The starting design is a minibinder of 86 residues, modelled against the UPF0145 protein CD630_17110 from Clostridioides difficile.

Target sequence: MLIVTTEKVEGKKISKVLGLVRGSTIRAKHVGKDIGASFKNLVGGELTGYNEMLTEARQIAIGRMVEDAEAKGANAVIAFRLSSASVMQGAAEMLAYGTAVVLEDDNSILEK

Starting binder sequence: SNSDDDDETIIFIGNLRKGTIYVEISRARLRMEVYFRPRGAPHSRKVLDFDIDEDYDEILSFLRWLARENPKARLLLELFRRVFPR

Predicted structure:
């Protein structure tokens, strides 16, 4: 699945607009308030596992958005956005969203 | 949304025989990062990290290989070549 932040893909036309697609994850973790020393380390610096957990949450949210897009018959997602927000102590929500489309070659370009 | 260099990100996610591949391209940083999650593994790992200016030929070779392994990645290869011409 191709995913772009722009509304257009050079050399392609949008043959179908399939609508909004989204994927999210909420990471319920043991690292919230119940591990206060880790919270202090986060405020003063970065924990080794914290970066890996944020990377994983992003990829899971995008994967769920792609499943939604594939179910609609899309070959791409345009106007992609990723949002991150704290939803509770030490937990984060990642929301991936965009517009599912079908891209085709722009034949008017091919003749030049 | 704008075609501003600072905001432009290109992502590809696809299945390979041995797992899931994630490709992330930052136009603002001129970098391409590749992550792979082996089948049955709980996590992905970064397996490649390219500088688009310095590793251009290596990137093209990788994207051509990826398009052979997953034909849907042809859209990524075509877009890369248009956005980052040599």
């Amino acid at each position: 699945m191709l995913i772009v932040t722009t509304e257009k893909v050079e050399g392609k036309k949008i043959s179908k607009v399939l609508g909004l697609v989204r994927g999210s994850t909420i990471r319920a973790k043991h690292v919230g308030k119940d591990i206060g020393a880790s919270f202090k380390n986060l405020v003063g610096g970065e924990l080794t596992g914290y970066n890996e957990m944020l990377t994983e949450a992003r990829q899971i949210a995008i994967g769920r958005m792609v499943e939604d897009a594939e179910a609609k018959g899309a070959n791409a997602v345009i106007a992609f956005r990723l949002s991150s927000a704290s939803v509770m102590q030490g937990a984060a929500e990642m929301l991936a969203y965009g517009t599912a489309v079908v891209l085709e070659d722009d034949n008017s370009i091919l003749e030049k | 949304s704008n075609s501003d260099d600072d905001d432009e990100t290109i992502i590809f996610i696809g299945n390979l025989r041995k797992g899931t591949i994630y490709v992330e391209i930052s136009r603002a940083r001129l970098r391409m990062e590749v992550y792979f999650r082996p089948r049955g593994a709980p996590h992905s790992r970064k397996v490649l990290d390219f500088d688009i200016d310095e590793d251009y030929d290596e990137i093209l070779s990788f994207l051509r290989w990826l398009a052979r392994e997953n034909p849907k990645a042809r859209l990524l290869l075509e877009l890369f070549r248009r956005v980052f011409p040599r």

All structures here are computed, and the effects described are judged from those predicted interfaces rather than measured.

The binder's first strand pairs with the target's N-terminal segment: binder T9, I11 and I13 form backbone hydrogen bonds with target T5, I3 and M1. Its second helix lays L75, L76 and L79 against target L2, while binder E78 forms a salt bridge with target K12. Binder Y22, E24, H43 and S44 meet a target helix at E56, R58 and Q59. Each variant mutates the template, meaning the best binder so far, which is initially this design.

In terms of predicted binding, L75I/E78N is a step backward from the template. Both sites are in the binder's second helix, where L75 touches target L2 and K12 and E78 pairs with that lysine. Isoleucine branches closer to the backbone and asparagine has no charge, so packing or charge pairing could suffer, but the variant cannot be placed reliably enough to tell.

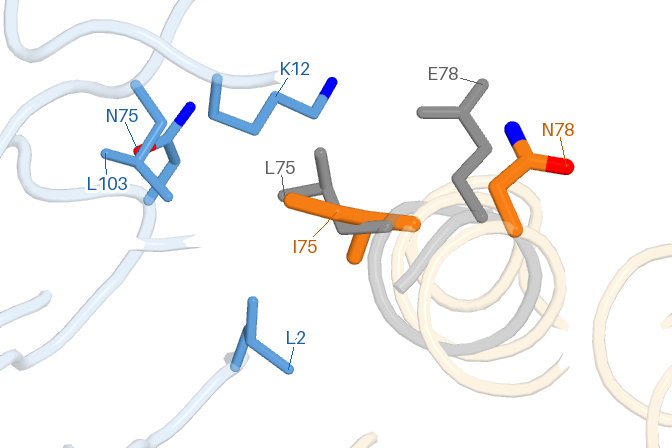
L75I/E78N beside target L2, K12, N75 and L103, with old side chains gray, new ones orange and target residues blue. In every panel, a dashed line is a polar contact in that particular model; only those that persist from model to model count as bonds in the text.

H43K/E78W has a strongly unfavorable predicted effect on binding. It replaces the loop histidine that hydrogen-bonds to target E56 and puts a bulky, neutral ring where the salt bridge to target K12 was. With no dependable pose, the cause remains open.

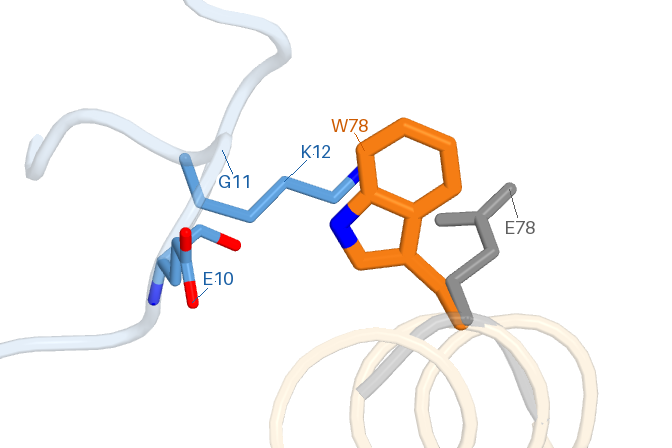
E78W laid onto the template's pose, near target E10, G11 and K12.

Between the template and E8M/T9I, the better predicted binder is the variant. In the loop before the first strand, methionine rests on target T6 as glutamate did. I9 keeps the backbone bonds to target T5 and adds packing against it, plausibly because isoleucine is strand-friendly like threonine but offers more nonpolar surface. The pair becomes the new template.

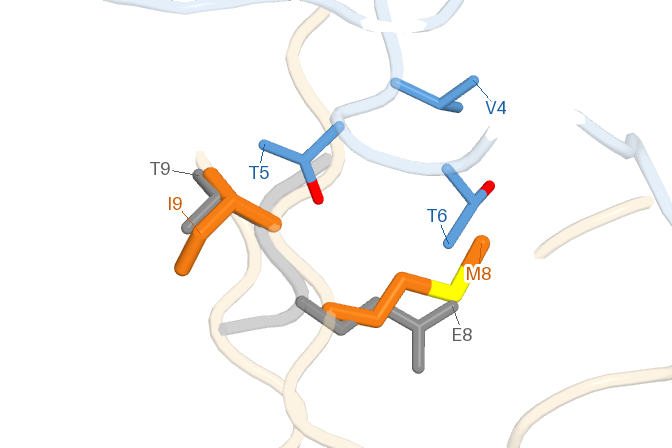
E8M/T9I alongside target V4, T5 and T6.

For modelled binding, I13V/R82F is an improvement, and both mutations are carried forward. The smaller valine preserves the backbone bond to target M1 but trades packing on target I3 and I62 for V66. In the second helix, F82 retains arginine's contact with target E10 and lets go of G11. These contacts do not readily explain the gain.

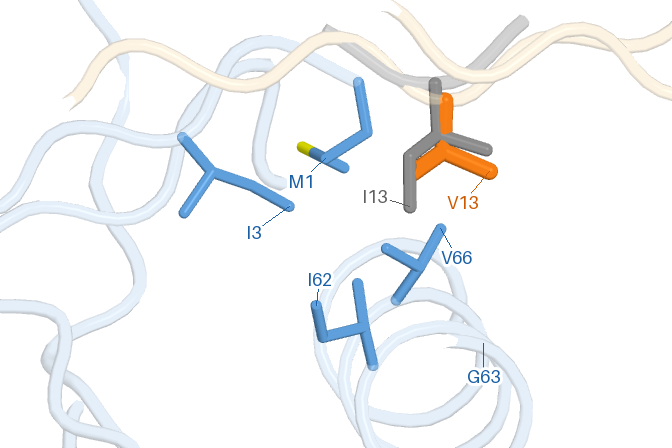
I13V among target M1, I3, I62, G63 and V66.

The computed effect of F12L/V13R/F82Y on binding is highly unfavorable. The pose moves, and L12 only grazes target M1 and L2, whereas the phenylalanine ring sat against M1. R13 keeps the backbone bond and the contact with target V66, adding G63, while Y82 adds target I109 to E10. Losing the ring may outweigh these additions, though the three mutations cannot be separated.

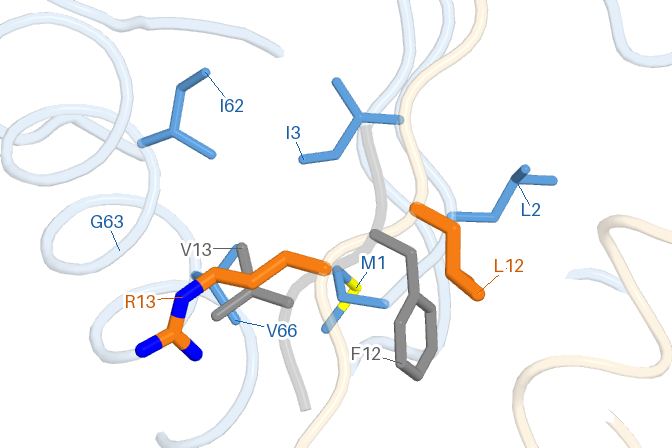
F12L/V13R near target M1, L2, I3, I62, G63 and V66.

Of the template and V13Q/L79A, neither is clearly the better predicted binder, so the template stays. Q13 holds the backbone bond to target M1 but loses V66, and the small A79 scarcely reaches target L2 and V9, which leucine packed against. The contacts do not explain why these losses cost so little.

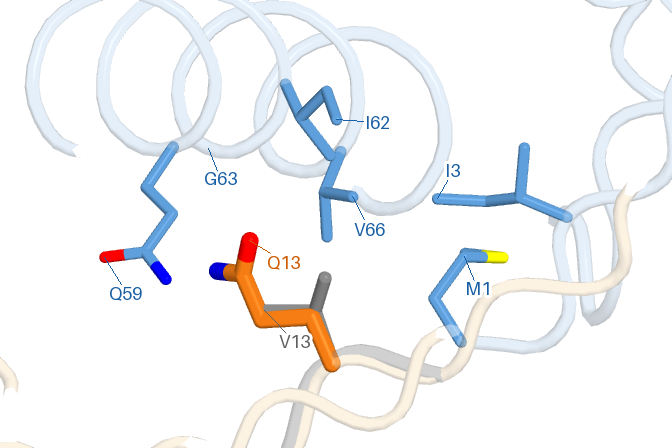
V13Q with target M1, I3, Q59, I62, G63 and V66.

V13Q/A67V/F82N is predicted to improve on the template and takes its place. This time Q13 keeps both the bond to target M1 and the packing on V66. Position 67, in the first helix, makes no lasting target contact as either residue. N82 still touches target E10 and now hydrogen-bonds to its backbone, which phenylalanine's side chain cannot do. That bond is a plausible contributor, although no variant isolates it.

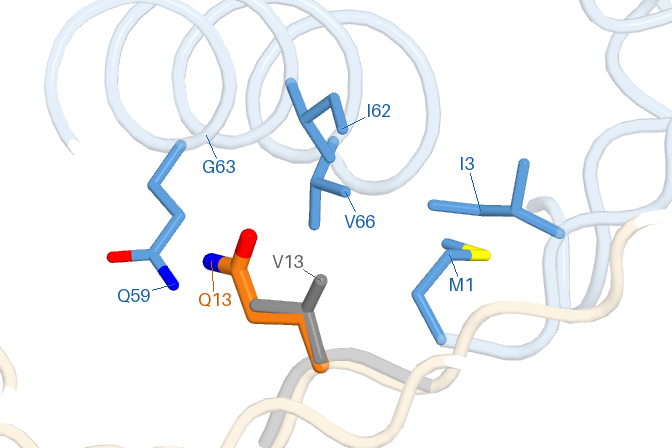
V13Q facing target M1, I3, I62 and V66.

E78F/N82D is strongly unfavorable for predicted binding. F78 lies against target G11 and K12, giving up the salt bridge, though it also removes a negative charge near target D105. Aspartate resembles asparagine in shape, but D82 loses the backbone hydrogen bond and brings a like charge close to target E10. Lost polar partners and new repulsion probably combine here.

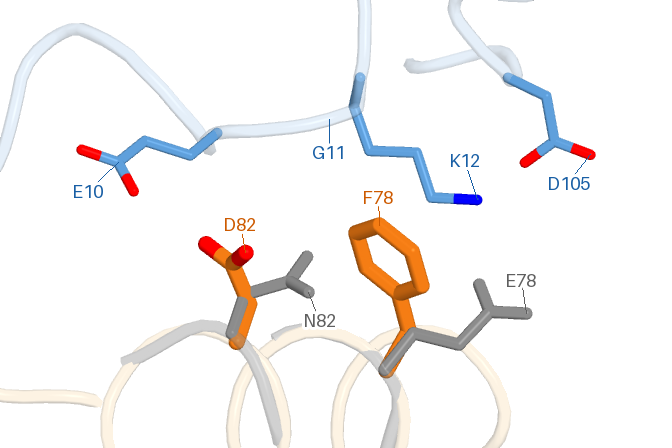
E78F/N82D near target E10, G11, K12 and D105.

Comparing the template with D5E/R39K/D53E, the predictions favor neither. All three mutations preserve charge and fall in binder loops with no persistent target contact before or after, which fits the lack of effect. None is kept.

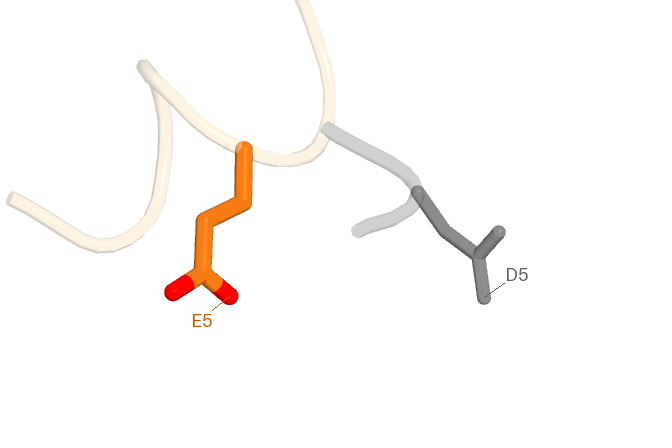
D5E with the old binder laid onto the new pose, and no target residue close enough to draw.

In predicted binding, I9T/L79H is a large step backward. Restoring threonine leaves the backbone bonds to target T5 intact but removes the packing on it. L79 in this template touches target L2, V9 and E10, while the more polar histidine reaches only V9. Thinner nonpolar packing at two places at once may account for the drop.

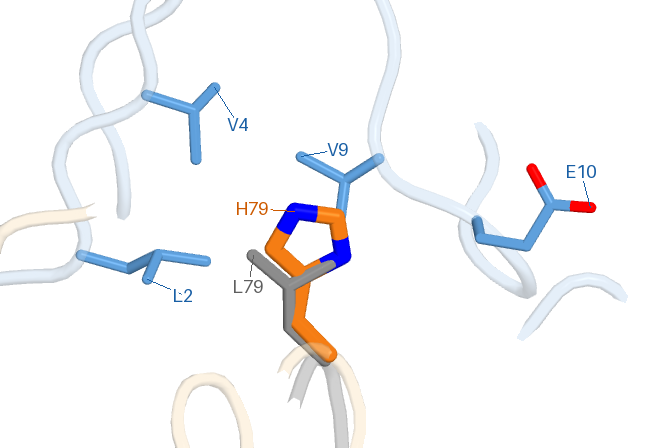
L79H beside target L2, V4, V9 and E10.

The modelled effect of I10S/Y35D on binding is sharply unfavorable. In the template, I10 leans on target V4, and Y35, in the third strand, leans on target T55. Small polar replacements would cover less of both and might unsettle the binder's own strands, but the variant's placement is too uncertain to confirm this.

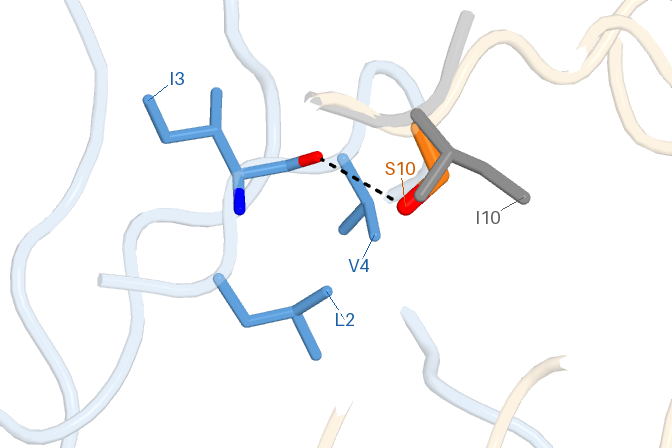
I10S near target L2, I3 and V4.

Between the template and I10M/L75M, the better predicted binder is the template, by a wide margin. The binder shifts, and M10 only brushes target I3 and V4. M75 keeps leucine's contacts with target L2, K12 and N75 and adds L103, while binder Y35 and H43 gain packing on target Q59 and E56, respectively. The additions do not compensate, perhaps because flexible methionine fits V4 less snugly than isoleucine.

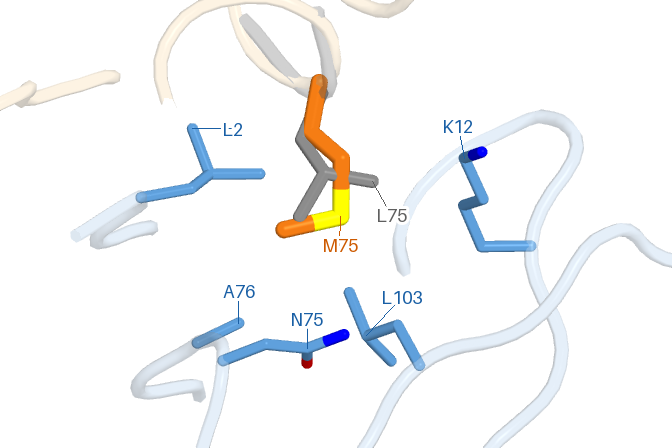
L75M among target L2, K12, N75, A76 and L103.

For computed binding, I9K/L79I falls far behind the template. K9 retains both the backbone bonds and the packing at target T5. I79 holds target L2 and V9 but loses E10, and binder K72 gains a salt bridge to target E70. Such modest contact changes do not explain so large a decline.

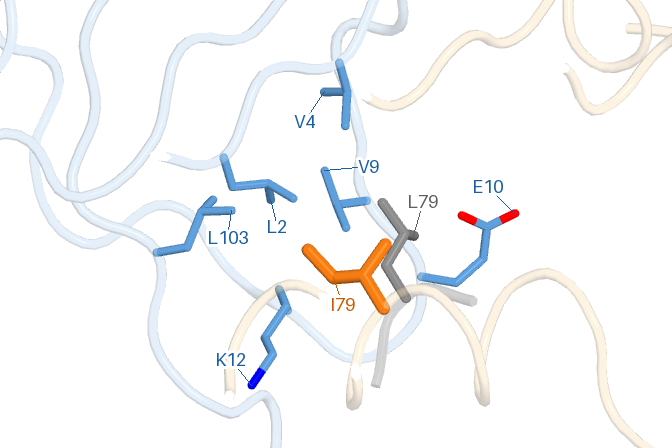
L79I near target L2, V4, V9, E10, K12 and L103.

F12W/L76N is predicted to be very unfavorable for binding. Tryptophan enlarges the ring that meets target M1, and asparagine puts a polar group where leucine covered target L2. Crowding or lost hydrophobic contact could be responsible, but no trustworthy pose emerges.

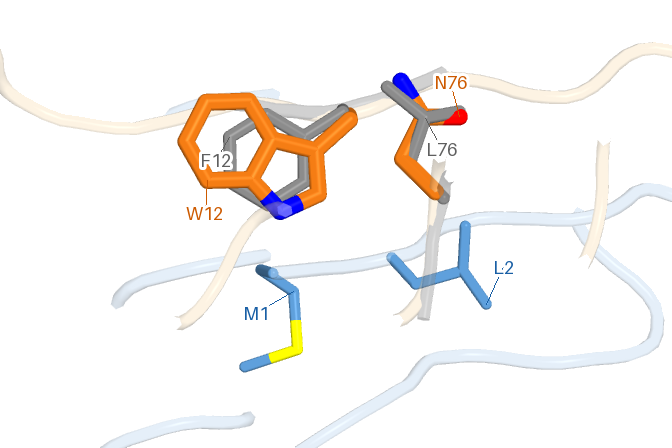
F12W/L76N by target M1 and L2.

Of the template and F12A/P42N/L75F, the template is by far the better predicted binder. Alanine removes the ring at target M1, asparagine replaces a loop proline that just brushes target E56, and phenylalanine adds bulk by target L2, K12 and N75. The model cannot settle how this variant sits, so individual effects are unknown.

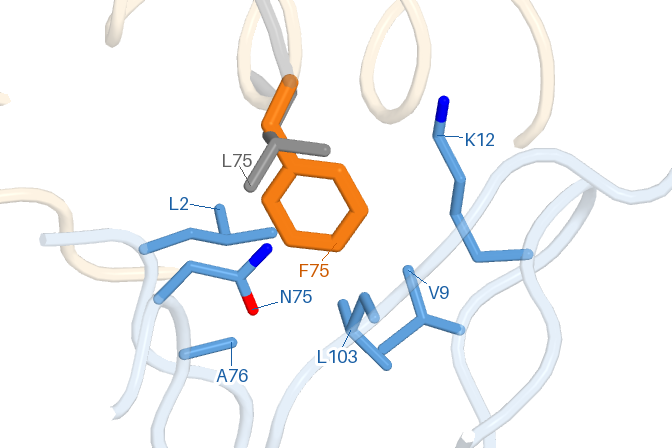
L75F laid onto the template's pose, near target L2, V9, K12, N75 and L103.

In terms of predicted binding, I9L/E24R is a major setback. Leucine changes the branching of the side chain against target T5. In the second strand, E24R turns the salt-bridge partner of target R58 into a like charge. Repulsion is a reasonable suspect, though the docking is too uncertain to show it.

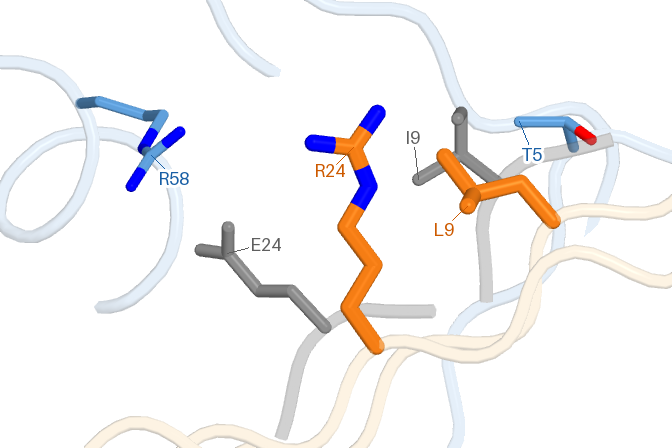
I9L/E24R with target T5 and R58.

The best design overall is the template produced by V13Q/A67V/F82N. It differs from the start by E8M/T9I/I13Q/A67V/R82N, has a confidently modelled interface, and is predicted to bind far better.

Final binder sequence: SNSDDDDMIIIFQGNLRKGTIYVEISRARLRMEVYFRPRGAPHSRKVLDFDIDEDYDEILSFLRWLVRENPKARLLLELFRNVFPR

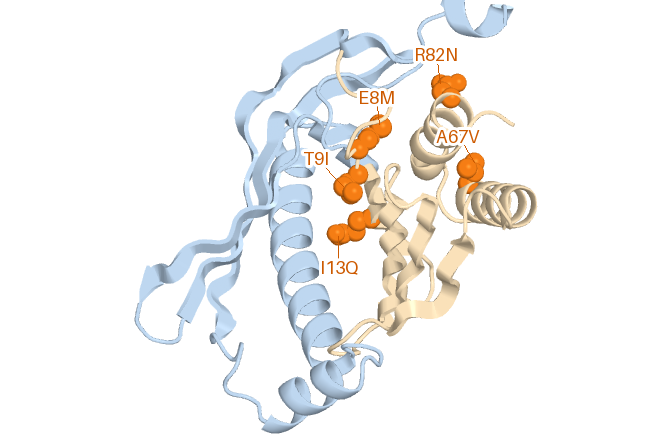
The whole final complex, with the target pale blue, the binder pale orange and side chains that differ from the start as orange spheres.

What the predictions favor for this target is a binder strand whose positions 9, 11 and 13 pair with the backbone of target T5, I3 and M1. Nonpolar side chains line that strand and the loop before it: M8 on target V4 and T6, I9 on T5, I10 on V4, I11 on I3 and F80, and F12 on M1. Position 13 is more accommodating, accepting isoleucine, valine or glutamine. The binder's second helix covers target L2 with leucines at 75, 76 and 79, although alanine at 79 is tolerated in one combination.

Around this core, the predictions favor complementary polar groups: binder E24 for target R58, E78 for target K12, and N82 for the backbone of target E10. Binder Y22 and S44 meet target Q59, Y35 meets T55, and H43 meets E56. They argue against like charges beside target E10 or R58, against surrendering either salt bridge, and against replacing binder I10, F12 or L75, even with other nonpolar residues. Because every variant combines mutations, these preferences are inferences from combinations and still await experiment.